The binding site on Rpl35a from Apansporoblastina posed a problem of mixed chemistry. A short helix offered greasy leucines, while the neighboring strands and loops interspersed hydrophobic side chains with charged and polar ones. A binder had to cover the oily surface without leaving polar groups buried and unpartnered.

The target sequence: MSCELLEKTTIKGTFVSHRRGQRRLHPKQAILTIDNVYSKDSAEKYLKNAVLFTYTRPEGEVVRIQGRIMAVHGNKGAVRATFERNLNPKAMGQRVFIKLYKVEE

The starting design, a 63-residue helical minibinder: PSEFELAFNYIRDEIFFMLPEGVSPKEVEREMRQFVEQESSKMSEVELLIQLDKHFFIKYIYQ

Predicted structure:
Amino acid sequence: MSCELLEKTTIKGTFVSHRRGQRRLHPKQAILTIDNVYSKDSAEKYLKNAVLFTYTRPEGEVVRIQGRIMAVHGNKGAVRATFERNLNPKAMGQRVFIKLYKVEE
Amino acid sequence: PSEFELAFNYIRDEIFFMLPEGVSPKEVEREMRQFVEQESSKMSEVELLIQLDKHFFIKYIYQ
């Protein structure tokens, strides 16, 4: 029924918001929280990790958008990630899946 | 299907979704199964799935 083996291959997090600059919104950049990560030092372990955002459209189509963690955000364990495409703002609050491997720029 | 096969299929489907145009999914799956066959004695099942995901994601998707 469930696949515990698959669950061990990722760390889970949450898409919180797009990154905002003082001049404009950066829609390909997102702020993520990571489950059980609450400090800057802990979050630094995940720099350059690949991230997969999965979003199911109302009609049932599954969309997968790949990204990468590029920086720690703040002091409470959040990170900034870049994604290949804009994330839908309606998907805020949904799970992201952080891979246990890093990718080069 | 075994728990490992379920996990393999999920990773395969993630990779298939993101393959660029002109890449044969059948050929990629064959390569993925060959990778598993060659590497399965060298590491745990969890590590094998992580390395499988990594290898094919980098090779075909993340450039």
């Amino acid at each position: 029924m469930s696949c515990e083996l698959l669950e061990k291959t990722t760390i889970k997090g949450t898409f919180v918001s797009h990154r905002r600059g003082q001049r404009r919104l950066h829609p390909k950049q997102a702020i993520l929280t990571i489950d059980n990560v609450y400090s800057k030092d802990s979050a630094e372990k995940y720099l350059k990790n690949a991230v997969l955002f999965t979003y199911t459209r109302p009609e049932g189509e599954v969309v997968r958008i790949q990204g990468r963690i590029m920086a720690v955000h703040g002091n409470k364990g959040a990170v900034r990630a870049t994604f290949e495409r804009n994330l839908n703002p309606k998907a805020m609050g949904q799970r992201v899946f952080i891979k246990l491997y890093k990718v080069e720029e | 299907p075994s728990e490992f096969e379920l996990a393999f299929n999920y990773i395969r489907d993630e990779i298939f979704f993101m393959l660029p145009e002109g890449v044969s999914p059948k050929e990629v799956e064959r390569e993925m199964r060959q990778f598993v066959e060659q590497e399965s004695s060298k590491m745990s099942e969890v590590e094998l799935l992580i390395q499988l995901d990594k290898h094919f994601f980098i090779k075909y998707i993340y450039q």

All structures and binding changes here were computed, not measured. Each variant was built on the best design so far, called the template.

## Variant 1: F57→A

With F57→A in helix 3, the starting design was predicted to be outperformed. Phenylalanine had rested against target Q66 and Y101, and alanine kept only Y101. However, binder I61 now reached Q66, while binder Y62 met target A50 and traded its hydrogen bond with target R68 for one to the G67 backbone. Removing the ring may have let these neighbors settle closer. This became the template.

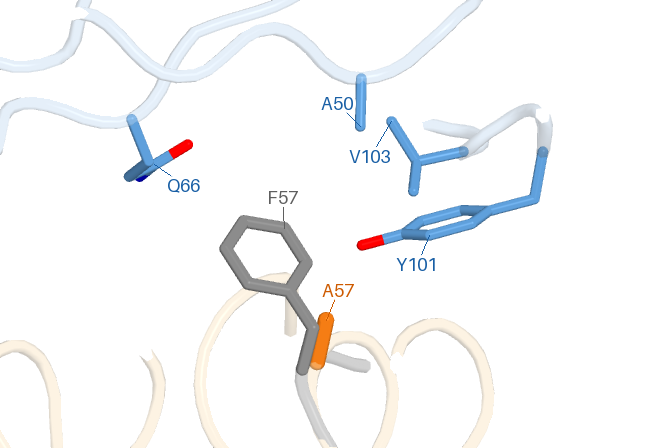
F57→A beside target A50, Q66, Y101 and V103, with the old side chain gray, the new one orange and target residues blue. In every panel, a dashed line is a polar contact in that particular model; the text counts only contacts that most of the models share.

## Variant 2: I58→L

I58→L left predicted binding about the same, so the template stayed. Either isomer only grazed target K102 and V103, probably too lightly for branching to matter.

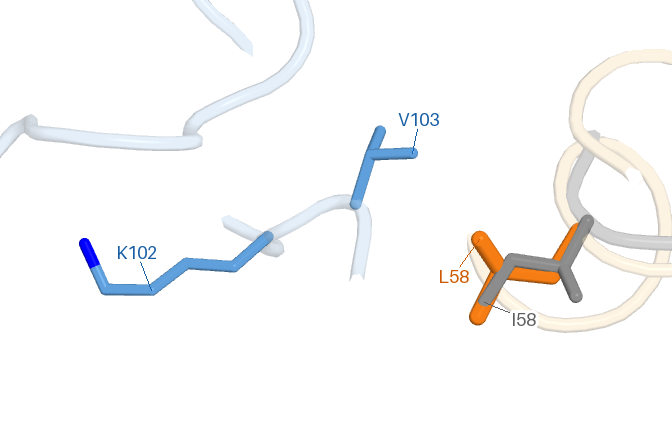
I58→L near target K102 and V103.

## Variant 3: Y62→F

Applied to the binder's terminal loop, Y62→F was roughly neutral in the model and was not kept. Losing the hydroxyl removed the hydrogen bond to target G67, but the ring still lay against target A50, Q66 and V103. That packing apparently sufficed.

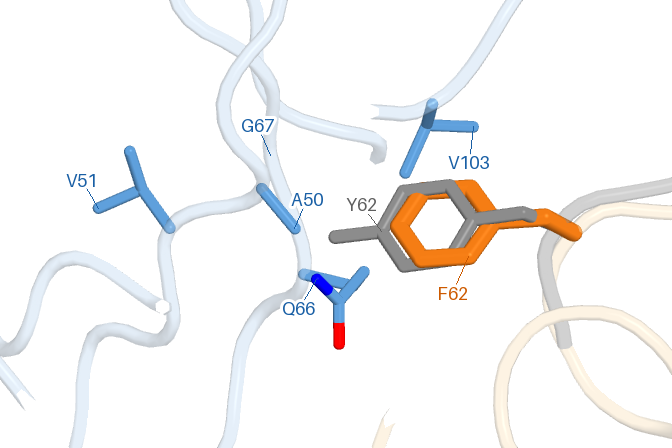
Y62→F among target A50, V51, Q66, G67 and V103.

## Variant 4: F16→L, E29→D, V46→L

The variant with F16→L, E29→D and V46→L was expected to bind more tightly than the template. In helix 3, valine had contacted only target K8, whereas the longer leucine also reached L5 and T9, although binder E45 let go of L5. Binder positions 16 and 29 made no lasting contact before or after. Better coverage of the target helix is a plausible cause, but no mutation was tested alone. All three entered the template.

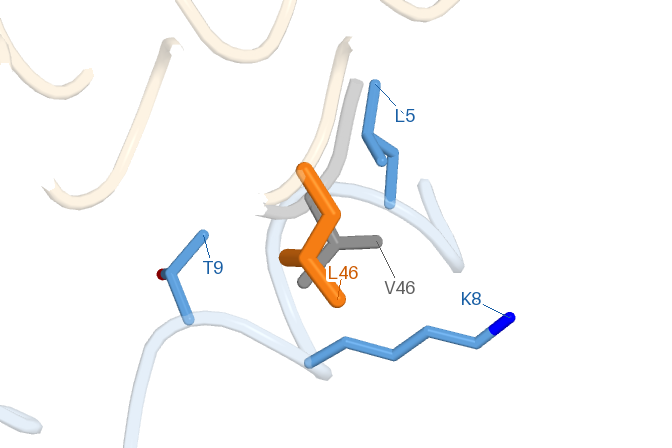
V46→L against target L5, K8 and T9.

## Variant 5: F4→M, Y10→V, L46→M

Carrying F4→M, Y10→V and L46→M, the binder was predicted to behave like the template, which was retained. In helix 1, M4 and V10 preserved contacts with target L5 and L6, respectively, suggesting that these leucines did not require aromatic partners. Binder M46 held only target K8, while binder E45 regained L5.

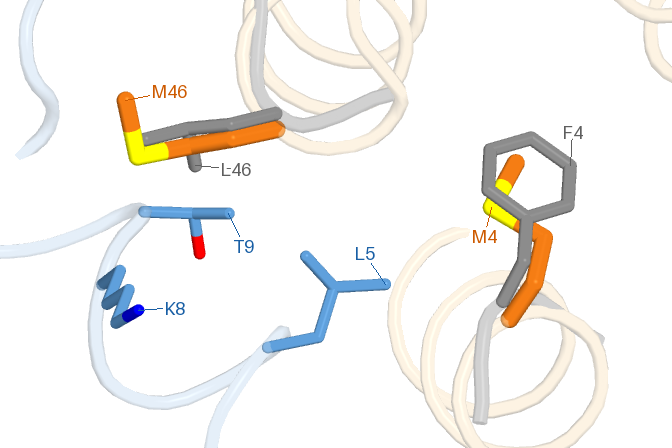
L46→M and F4→M near target L5, K8 and T9.

## Variant 6: L6→R, A7→E, E14→P

With L6→R, A7→E and E14→P in helix 1, the template remained by far the better predicted binder. Binder L6 had brushed target C3, A7 had touched target L6, and E14 had met target L52 and R64 while forming a salt bridge with K99. The variant could not be placed reliably, leaving its contacts unknown. Proline may have disrupted the helix, and glutamate may have suited the leucine patch poorly.

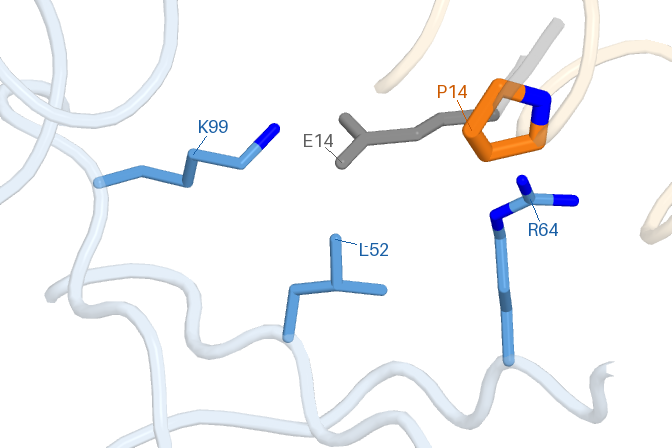
E14→P with target L52, R64 and K99.

## Variant 7: I11→V, E45→D, Y62→N

I11→V, E45→D and Y62→N rendered predicted binding far weaker and were discarded. The shorter V11 scarcely reached target L6, and N62 merely skimmed target Q66 and V103, giving up tyrosine's packing and backbone hydrogen bonds. Binder position 45 stayed marginal to target L5. Lost hydrophobic contact at both ends of the interface probably contributed.

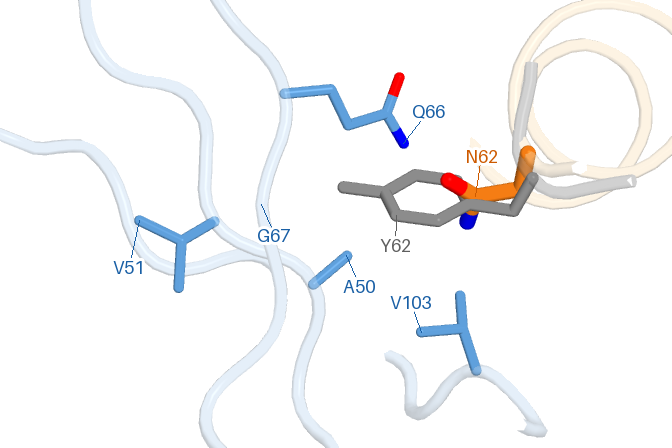
Y62→N among target A50, V51, Q66, G67 and V103.

## Variant 8: A7→W, I11→M, F17→L

The combination of A7→W, I11→M and F17→L was expected to bind much more weakly and was dropped. Binder positions 7 and 11 both left target L6: W7 lay against target E4, L5 and K8 and hydrogen-bonded to S2, while M11 moved to L5. Binder L17 only grazed target R64, where phenylalanine had covered V63 and R64. Binder E3 and F4 also lost target L5, so the new contacts seemingly could not replace the original fit of helix 1.

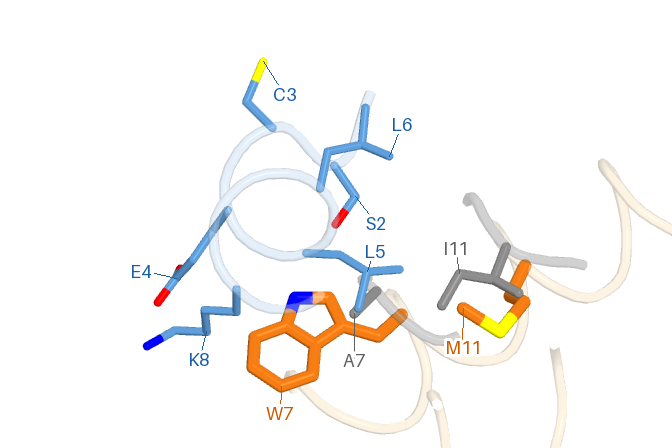
A7→W and I11→M beside target S2, E4, L5, L6 and K8.

## Variant 9: I61→Y

Applied at the end of helix 3, I61→Y disfavored binding in the model and was not adopted. Tyrosine kept isoleucine's contact with target Q66 and added E84, so the contacts alone did not explain the decline.

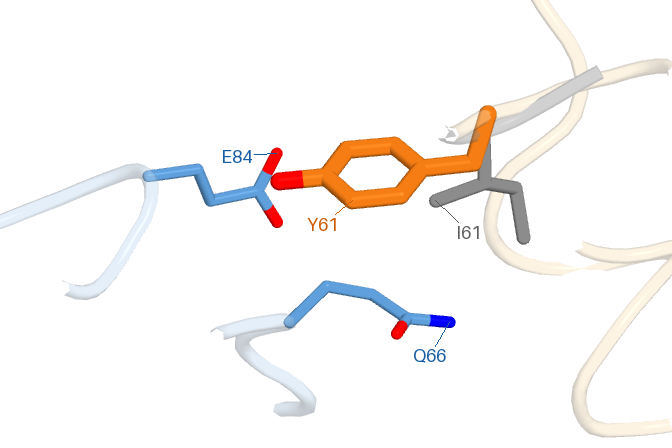
I61→Y near target Q66 and E84.

## Variant 10: Y62→F

Carrying Y62→F, now on the variant 4 background, the binder was modelled to bind like the template, which stayed. Hydrogen bonds to the backbone of target V51 and G67 disappeared, while ring contacts with A50, Q66 and V103 survived. Those bonds may have done little more than repay the cost of removing water from the hydroxyl.

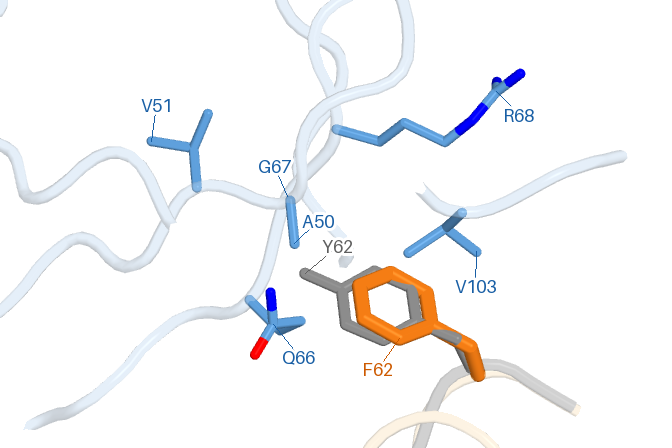
Y62→F with target A50, V51, Q66, G67, R68 and V103.

## Variant 11: Y62→N

With Y62→N alone, the template was predicted to remain much the stronger binder. Asparagine hydrogen-bonded to target Q66 but surrendered tyrosine's backbone bonds and its packing, including that against target A50 and V103. Since phenylalanine was tolerated, the missing ring was the likely cause.

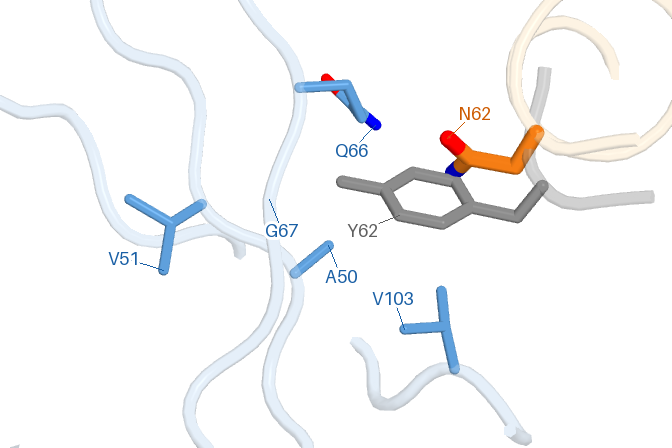
Y62→N beside target A50, V51, Q66, G67 and V103.

## Variant 12: F17→N, L46→V, Y62→F

F17→N, L46→V and Y62→F left the binder about equally potent in the model and were not carried forward. N17 kept target R64 but lost V63, V46 kept target L5 and K8 but lost T9, and F62 preserved most ring contacts. This tolerance cautions against crediting leucine alone for variant 4.

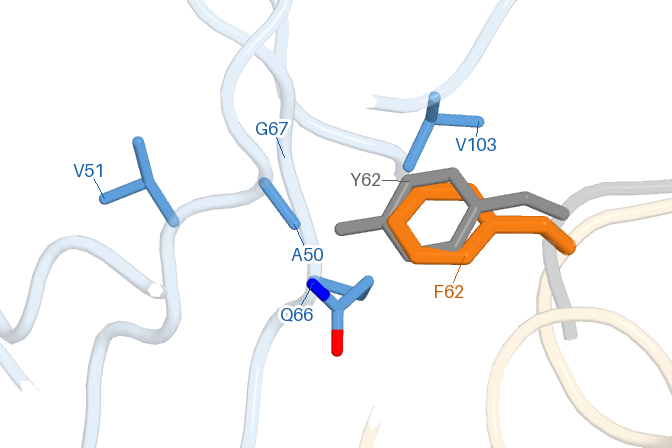
Y62→F near target A50, V51, Q66, G67 and V103.

## Variant 13: E14→N, F17→N, S40→A

Applied together, E14→N, F17→N and S40→A strongly disfavored predicted binding and were rejected. N14 exchanged the salt bridge to target K99 for a hydrogen bond and left L52 and R64 for F97. N17 lost steady contact, which binder position 40 lacked either way. The whole binder shifted, pulling its Y10 and I11 off target L6. Because variant 12 tolerated N17, suspicion fell on position 14.

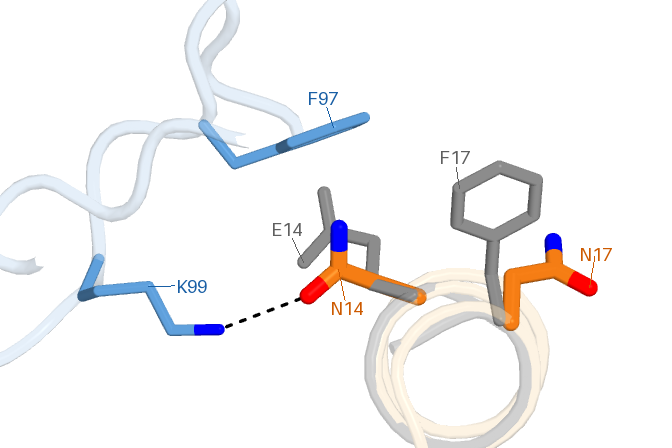
E14→N and F17→N near target F97 and K99, with the old binder overlaid on the new pose.

## Variant 14: I11→L

The I11→L variant was expected to bind about as tightly as the template and did not replace it. Both side chains nestled against target L6, suggesting that hydrophobic reach mattered more than branching.

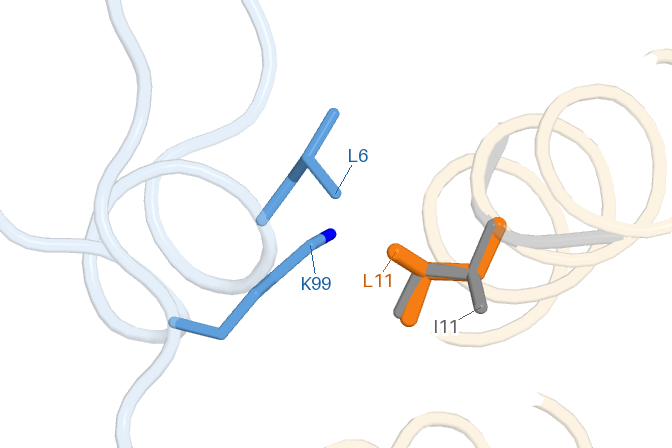
I11→L with target L6 and K99.

## Variant 15: E14→Q

Carrying E14→Q, the binder was predicted to bind far worse, so glutamate stayed. Glutamine, similar in size but neutral, hydrogen-bonded to target K99, losing both the salt bridge and the packing against L52 and R64. The charge pair probably anchored this part of helix 1.

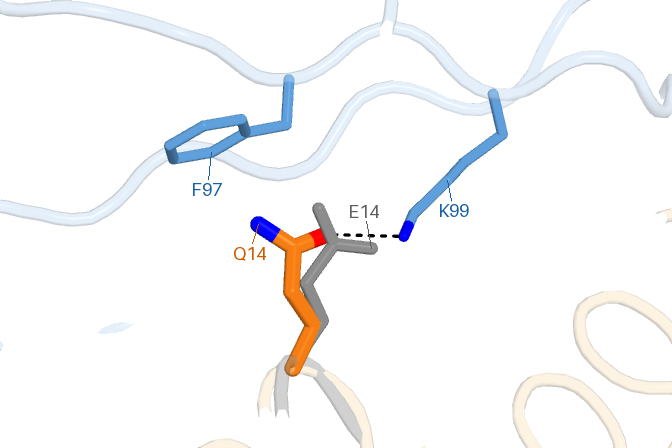
E14→Q near target F97 and K99, with the old binder overlaid on the new pose.

## Variant 16: I61→L

With I61→L, the template was roughly matched in predicted binding and stayed in place. Isoleucine's packing against target Q66 gave way to a backbone hydrogen bond with the same residue, apparently an even trade.

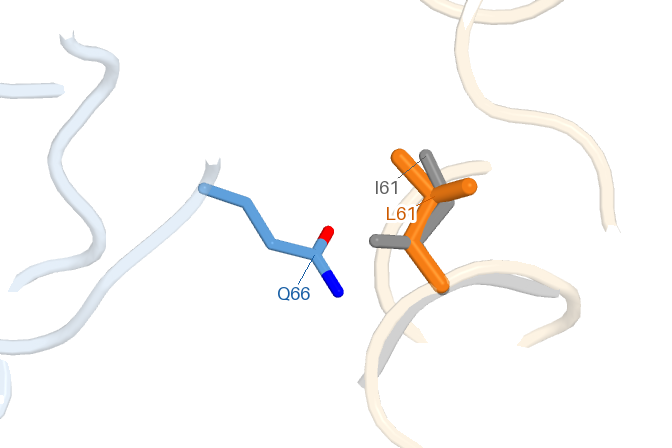
I61→L beside target Q66.

## What the target wants

The best design was variant 4, which carried F16→L, E29→D, V46→L and F57→A. It had a confidently modelled interface and was predicted to bind far better than the start.

Its sequence: PSEFELAFNYIRDEILFMLPEGVSPKEVDREMRQFVEQESSKMSELELLIQLDKHFAIKYIYQ

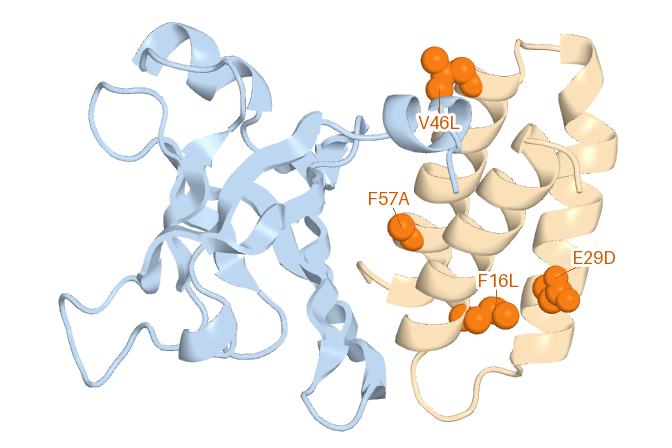
The final complex, with the target pale blue, the binder pale orange and side chains that differ from the start as orange spheres.

The predictions most clearly favored two binder features: a negatively charged glutamate at position 14, facing target K99, and an aromatic ring at 62, over target A50, Q66 and V103. Binder D53 also paired with target K99 and Y101, though it was never varied.

Around target L5 and L6, the favored binder surface was largely hydrophobic, with alanine at 7, isoleucine or leucine at 11, and some latitude at 4, 10 and 46. Near target Q66 and Y101, the model preferred alanine to phenylalanine at binder position 57, and isoleucine or leucine to tyrosine at 61. The predictions argued against neutral amides at 14, asparagine at 62 and, less certainly because they came with other mutations, proline at 14 and bulk or charge at 7.